# Tuning a minibinder against a Roadblock/LAMTOR2 domain protein

The surface covered by this binder is mostly helical, with a strip of methionine and leucine side chains bordered by charged residues and a lysine-bearing loop. It belongs to a Roadblock/LAMTOR2 domain-containing protein from unclassified Nitrososphaerota.

Target sequence: MASKIENLEYVCKKIMDVDPTIRFVGVVNGKGKLIEGGPKQGVKPLVDQKESEMVLMEIALMARLRREHDIHLGPVNFTVSHREKVVLMTFPAGNDTIYVSATKEIDLGKVPFNISQILSSDIKK

Starting binder, 85 residues: SKEEKFEKLRKKFEKLLDELDIARQKYQESYEKSGKNSEETKKLFSALIKVRKKVVKVFAELYLVYKGNGNSSSSASFFAALFLQ

Predicted structure:
Amino acid sequence: MASKIENLEYVCKKIMDVDPTIRFVGVVNGKGKLIEGGPKQGVKPLVDQKESEMVLMEIALMARLRREHDIHLGPVNFTVSHREKVVLMTFPAGNDTIYVSATKEIDLGKVPFNISQILSSDIKK
Amino acid sequence: SKEEKFEKLRKKFEKLLDELDIARQKYQESYEKSGKNSEETKKLFSALIKVRKKVVKVFAELYLVYKGNGNSSSSASFFAALFLQ
């Protein structure tokens, strides 16, 4: 039986390969810590290490605030922030969040749904 | 030190996230069992709001400590700003 970390590493690699626009794939646990993943080779970070730490904590908090509405709206499938220089996406995965960044050329009609499909088939339901 | 203050607040943030999970779960279970308008569900919603306010306040404190530590070498995180809107 594969460990949680080994399965997450495989999932991150699979997501990274979905589309050439993807810059970063990571798994953020419920405490706001990056437990797997990283940037695509050659991609430079947009923010420094401490700023990244704040972003990860924000991801963990926002996931909980969104879940407060699940009883009326159903669970979140994914979120997208389309910015002038980057597209940022989050995907709930149990108590974890998959965090993906991409360039603005990404096909948002296709790629987030492809990523959701990977997570639905490769992470325990 | 500022690093020690940040780490203390980080631990408080993590503890409050656990409390938020518990409060949300209790509220949702009561909502499903007894409906939105039962007295127990209303009480649990009030408790959930109180915990949410605490965690948001601690995150704002973390952000203020971070801004004091990180302003010289990098731009502020846009994600942290989005949370506070």

The binder's first two helices lie against target Met54, Met57, Leu61 and Leu65. Helix 1 also reaches the target loop carrying Lys31 and Lys33. Each step makes substitutions in the template, the best design so far, and is compared with it. All structures and effects here come from computation, and none was measured experimentally.

## 1. Arg52→His + Ala76→Ile

Predicted affinity decreases sharply with this pair. Binder Arg52, in helix 2, rests on target Leu65 and forms a salt bridge with Glu68, while Ala76 in helix 3 makes no consistent contact. A shorter, mostly neutral histidine would struggle to keep that bridge, but the variant cannot be placed reliably on the target, and either substitution could be responsible.

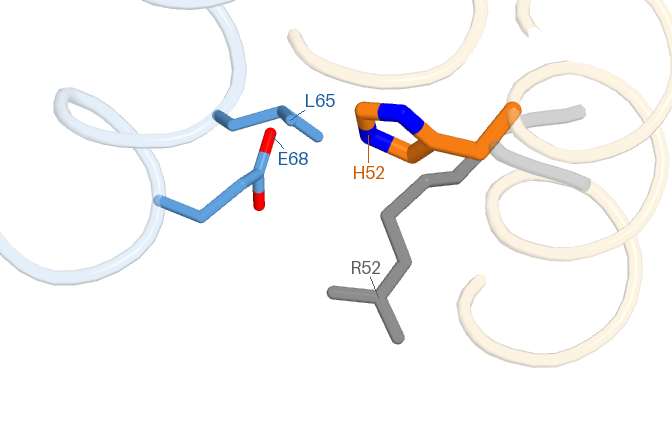
Arg52→His beside target Leu65 and Glu68, with the old side chain gray, the new one orange and target residues blue. Throughout, dashed lines are the polar contacts of just the one model drawn; the discussion ignores those that don't recur across predictions.

## 2. Val55→Thr

This substitution is computed to be favorable. Valine in helix 2 packs against target Leu61, whereas the similarly sized but more polar threonine only grazes it. Elsewhere, binder Tyr66 gains a hydrogen bond to target Glu51. The local contacts do not explain the gain. Thr55 enters the template.

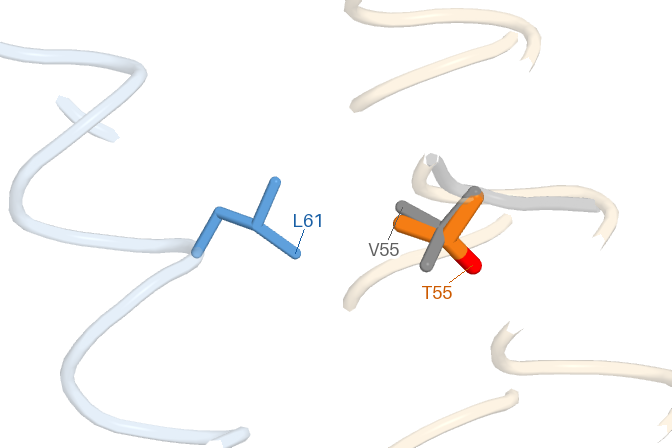
Val55→Thr next to target Leu61.

## 3. Arg10→Glu

Reversing this charge causes a large decrease in predicted affinity. Arg10 in helix 1 sits near the like charge of target Lys33, and glutamate turns that encounter into a salt bridge. However, it gives up arginine's hydrogen bond to the target Lys31 backbone and its packing against Lys33 and Met57. Arginine's reach and hydrogen bonding appear to outweigh simple charge matching.

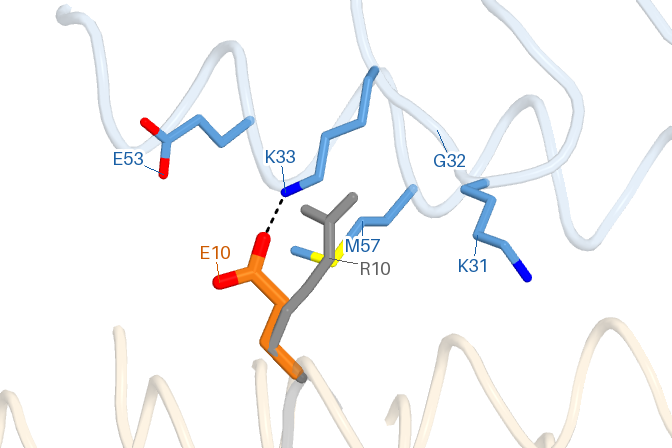
Arg10→Glu with target Lys31, Gly32, Lys33, Glu53 and Met57.

## 4. Glu14→Gln

The neutral amide is computed to be strongly unfavorable. Glu14 in helix 1 lies against target Lys31 and forms a salt bridge with Lys33. Glutamine stays on Lys31 and hydrogen-bonds to its backbone, but the bridge disappears, as do binder Arg10's contacts with the loop. The negative charge may be what lets Arg10 settle beside a lysine.

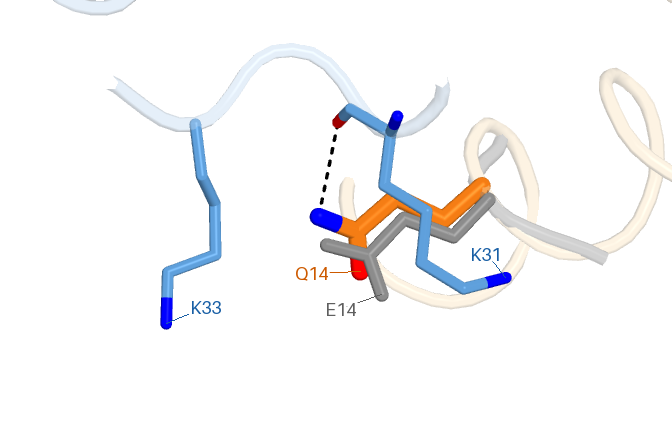
Glu14→Gln beside target Lys31 and Lys33.

## 5. Phe13→Leu + Leu17→Trp

Together, these helix 1 substitutions decrease predicted affinity greatly. Phe13 covers target Met57 and Leu61, while its replacement hardly reaches Met57. Tryptophan retains Leu17's packing on target Leu61 and Arg64 and spreads onto Lys31, Met57 and Ala60, but loses a backbone hydrogen bond with Arg64. The broader coverage does not rescue the pair, and the two effects cannot be separated.

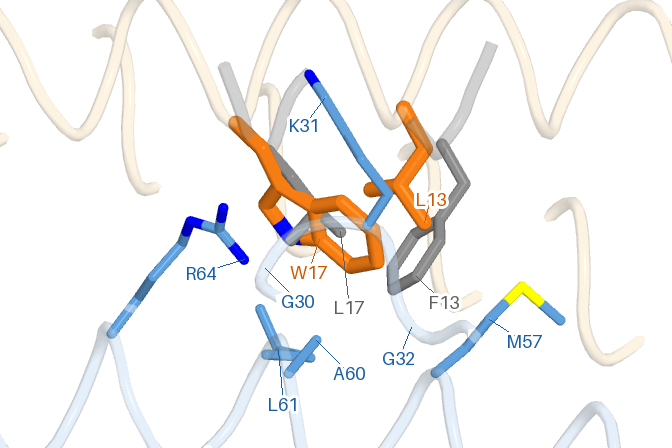
Phe13→Leu + Leu17→Trp with target residues including Lys31, Met57, Ala60, Leu61 and Arg64.

## 6. Arg10→His + Phe13→Thr

The combination is computed to be highly unfavorable. It removes both the arginine that grips the target's lysine loop and the ring that covers target Met57 and Leu61. Two shorter side chains plausibly leave this stretch of helix 1 poorly supported, although no dependable arrangement of the complex emerges to show it.

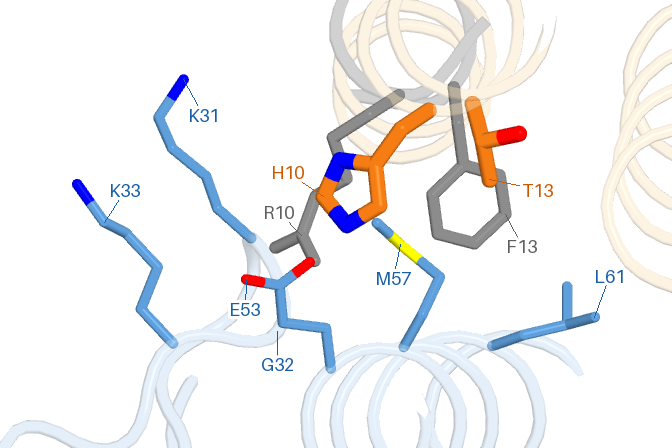
Arg10→His + Phe13→Thr near target Lys31, Lys33, Met57 and Leu61.

## 7. Leu20→Met

Predicted affinity increases. Leucine at this helix 1 position touches only target Arg64, while methionine also reaches Leu61. Its longer, flexible side chain probably extends the hydrophobic packing without crowding its neighbors. Met20 is carried forward.

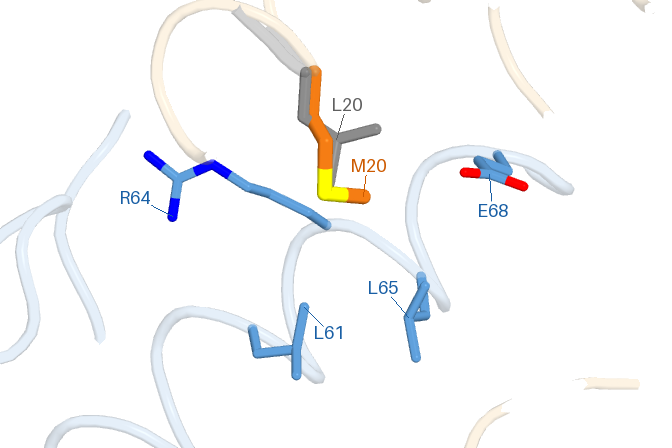
Leu20→Met with target Leu61, Arg64, Leu65 and Glu68.

## 8. Tyr66→Glu

Glutamate here is computed to be unfavorable. Tyr66 in helix 2 rests on target Lys50, Glu51 and Met54. The new side chain keeps Lys50 and Met54, but loses Glu51 and brings its negative charge close to target Asp48. Repulsion is the likely cost, despite a new salt bridge between binder Lys67 and target Glu51.

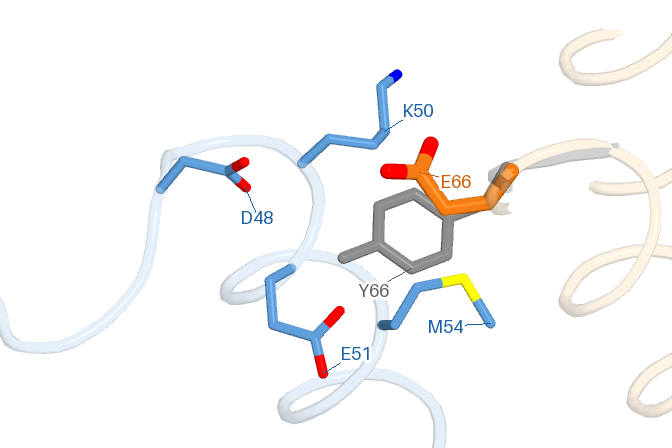
Tyr66→Glu among target Asp48, Lys50, Glu51 and Met54.

## 9. Glu14→Ser + Asp21→Tyr

A steep decrease in predicted affinity follows. In the template, Glu14 lies against target Lys31, and Asp21, further along helix 1, packs against target Arg64 and forms a salt bridge with it. Removing both acids presumably weakens the match to this basic surface. The variant's placement is too uncertain to say more.

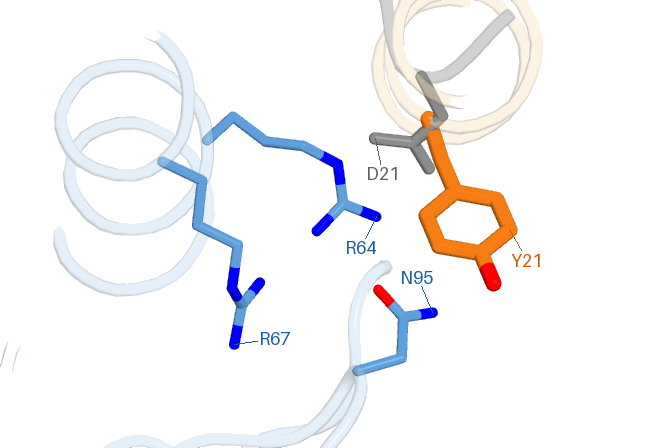
Asp21→Tyr near target Arg64, Arg67 and Asn95.

## 10. Leu62→Pro

Proline is computed to be very unfavorable. Both old and new residues merely brush target Met54 and Met57, so direct contact explains little. Proline lacks the backbone NH needed for helical hydrogen bonding and may distort helix 2. Consistent with that, binder Tyr66 loses its packing on target Met54.

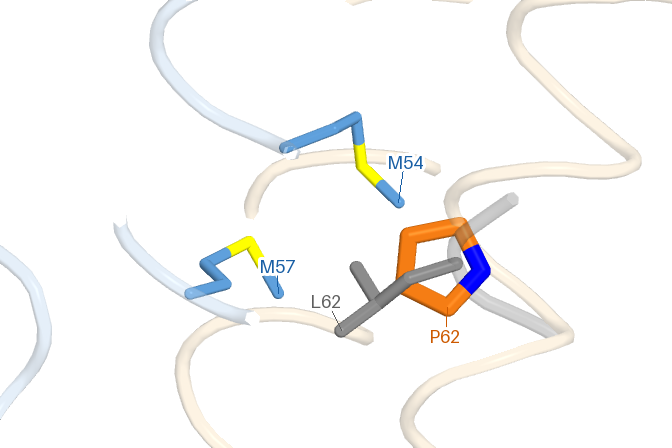
Leu62→Pro beside target Met54 and Met57.

## 11. Tyr66→His

Predicted affinity is essentially unchanged, and the template keeps tyrosine. Histidine still rests on target Lys50 and Met54, and it exchanges packing on Glu51 for a hydrogen bond. Set beside step 8, this suggests the position accepts a smaller polar residue that brings no negative charge.

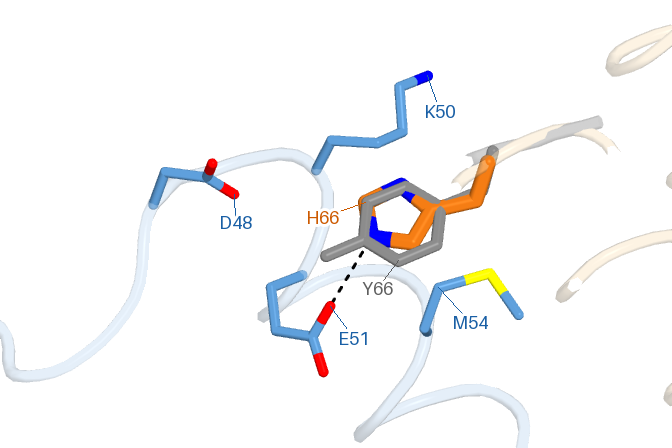
Tyr66→His among target Asp48, Lys50, Glu51 and Met54.

## 12. Phe59→His

This ring exchange decreases predicted affinity. Phe59 in helix 2 contacts target Met54, Met57, Glu58 and Leu61. Histidine touches the same residues, but the binder shifts on the target. A smaller, polar ring probably fits this largely hydrophobic patch less well, even with the same neighbors.

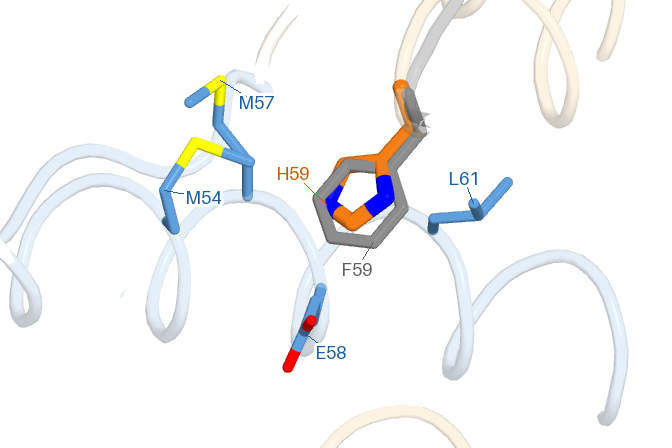
Phe59→His against target Met54, Met57, Glu58 and Leu61.

## 13. Leu48→Tyr + Leu82→Ala

The pair is computed to be favorable. Leu48 in helix 2 simply packs against target Glu68, whereas tyrosine adds a hydrogen bond to it. Position 82 in helix 3 has no persistent target contact before or after, and binder Tyr31 loses some packing on target His72. The new hydrogen bond is a plausible contributor, but neither substitution is tested alone. Both join the template.

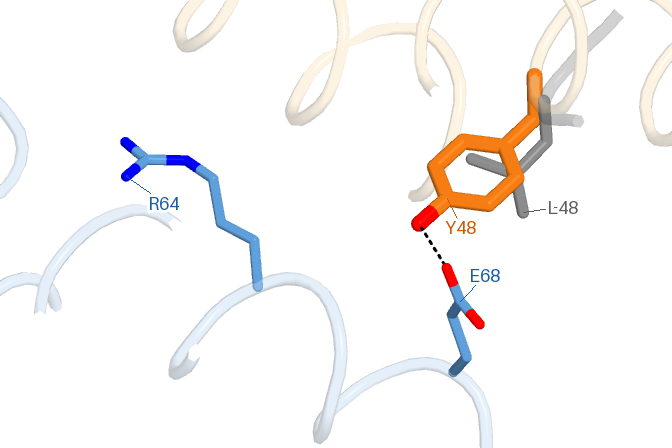
Leu48→Tyr beside target Arg64 and Glu68.

## 14. Tyr48→Phe + Phe59→Leu

Predicted affinity decreases substantially. Phenylalanine at 48 still packs on target Glu68 but has no hydroxyl for the hydrogen bond. Leucine at 59 keeps only target Glu58, losing Met54, Met57 and Leu61. Binder Tyr63 and Tyr66 gain hydrogen bonds to target Glu58 and Glu51, which evidently do not compensate. Either substitution, or both, could account for the drop.

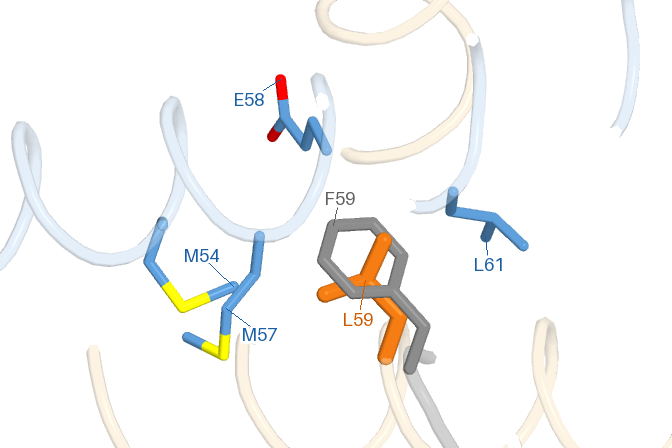
Phe59→Leu against target Met54, Met57, Glu58 and Leu61.

## 15. Leu17→Ile

The isomer is computed to be unfavorable. Isoleucine keeps contact with target Leu61 and Arg64 and adds Gly30, but the backbone hydrogen bond with Arg64 is lost, as it was with tryptophan. Binder Phe6 also leaves target Met57. Branching closer to the backbone may subtly alter how helix 1 sits.

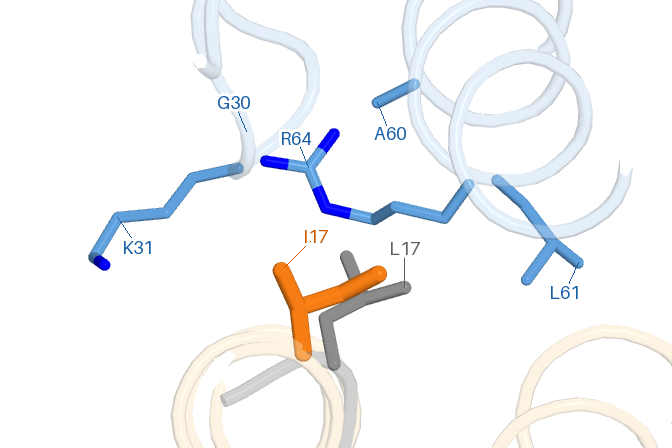
Leu17→Ile with target Gly30, Lys31, Ala60, Leu61 and Arg64.

## 16. Tyr63→Phe + Tyr66→Gln

These helix 2 substitutions are computed to be roughly neutral and are not adopted. Phenylalanine packs on target Met54 just as Tyr63 does, suggesting the hydroxyl is dispensable. Glutamine at 66 also keeps Met54, although it gives up Lys50 and Glu51. Its tolerance fits the idea that charge caused the loss in step 8.

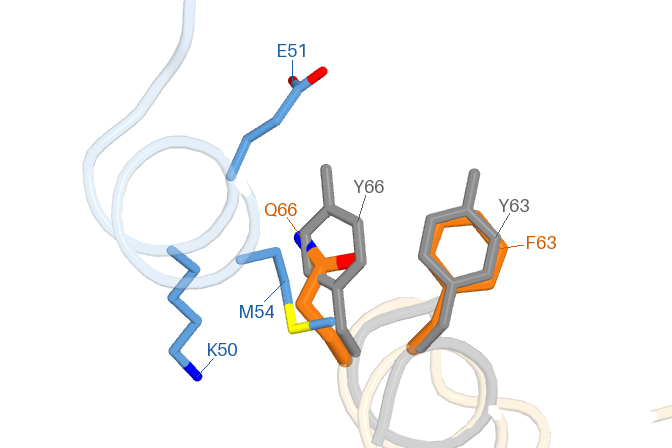
Tyr63→Phe + Tyr66→Gln near target Lys50, Glu51 and Met54.

## 17. Arg24→Asp + Arg52→Ser

The double substitution brings a large decrease in predicted affinity. Arg24 in helix 1 packs against target Arg67 despite their like charges. Aspartate loses that contact and lands near another like charge, target Glu68. Serine at 52 abandons both the packing on target Leu65 and Glu68 and the salt bridge to Glu68. Both changes look costly, but their shares are unknown.

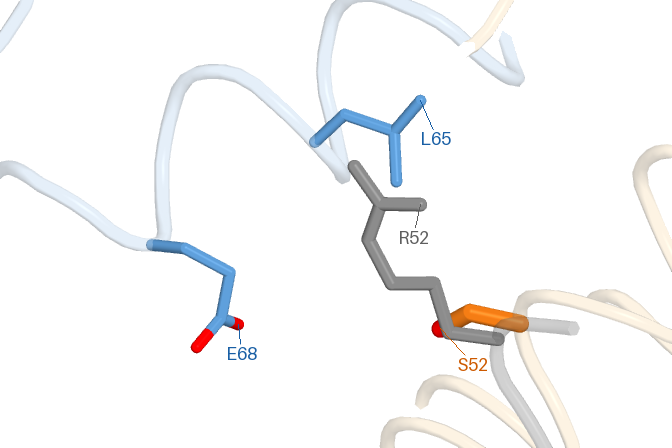
Arg52→Ser beside target Leu65 and Glu68.

## The resulting design

The best design is the template from step 13, carrying Leu20→Met + Leu48→Tyr + Val55→Thr + Leu82→Ala. Its predicted affinity is far higher than that of the starting binder, and its interface is modelled with confidence.

Final sequence: SKEEKFEKLRKKFEKLLDEMDIARQKYQESYEKSGKNSEETKKLFSAYIKVRKKTVKVFAELYLVYKGNGNSSSSASFFAAAFLQ

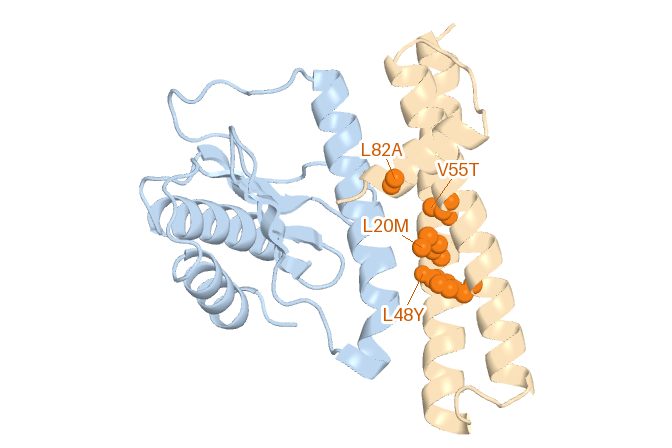
The final complex, with the target pale blue, the binder pale orange and side chains that differ from the start as orange spheres.

## What this target wants from a binder

The predictions favor hydrophobic coverage of target Met54, Met57 and Leu61. Binder Phe59 is preferred to histidine, Leu17 to isoleucine, and the flexible Met20 to leucine. Phe6 and Phe13 complete this cover, although Phe13 is only ever replaced alongside another residue. Thr55 is favored over valine for reasons the contacts leave unclear.

Around that core, the predictions favor long Arg10 and acidic Glu14 at the target's lysine loop. They also support, with evidence only from paired substitutions, acidic Asp21 at target Arg64, and basic Arg52 and hydrogen-bonding Tyr48 at target Glu68. Binder position 66 is more permissive, accepting tyrosine, histidine or, alongside Phe63, glutamine.

The computed outcomes argue against a negative charge at binder position 10 or 66, neutralizing Glu14, placing proline within helix 2, and shrinking the central aromatic side chains.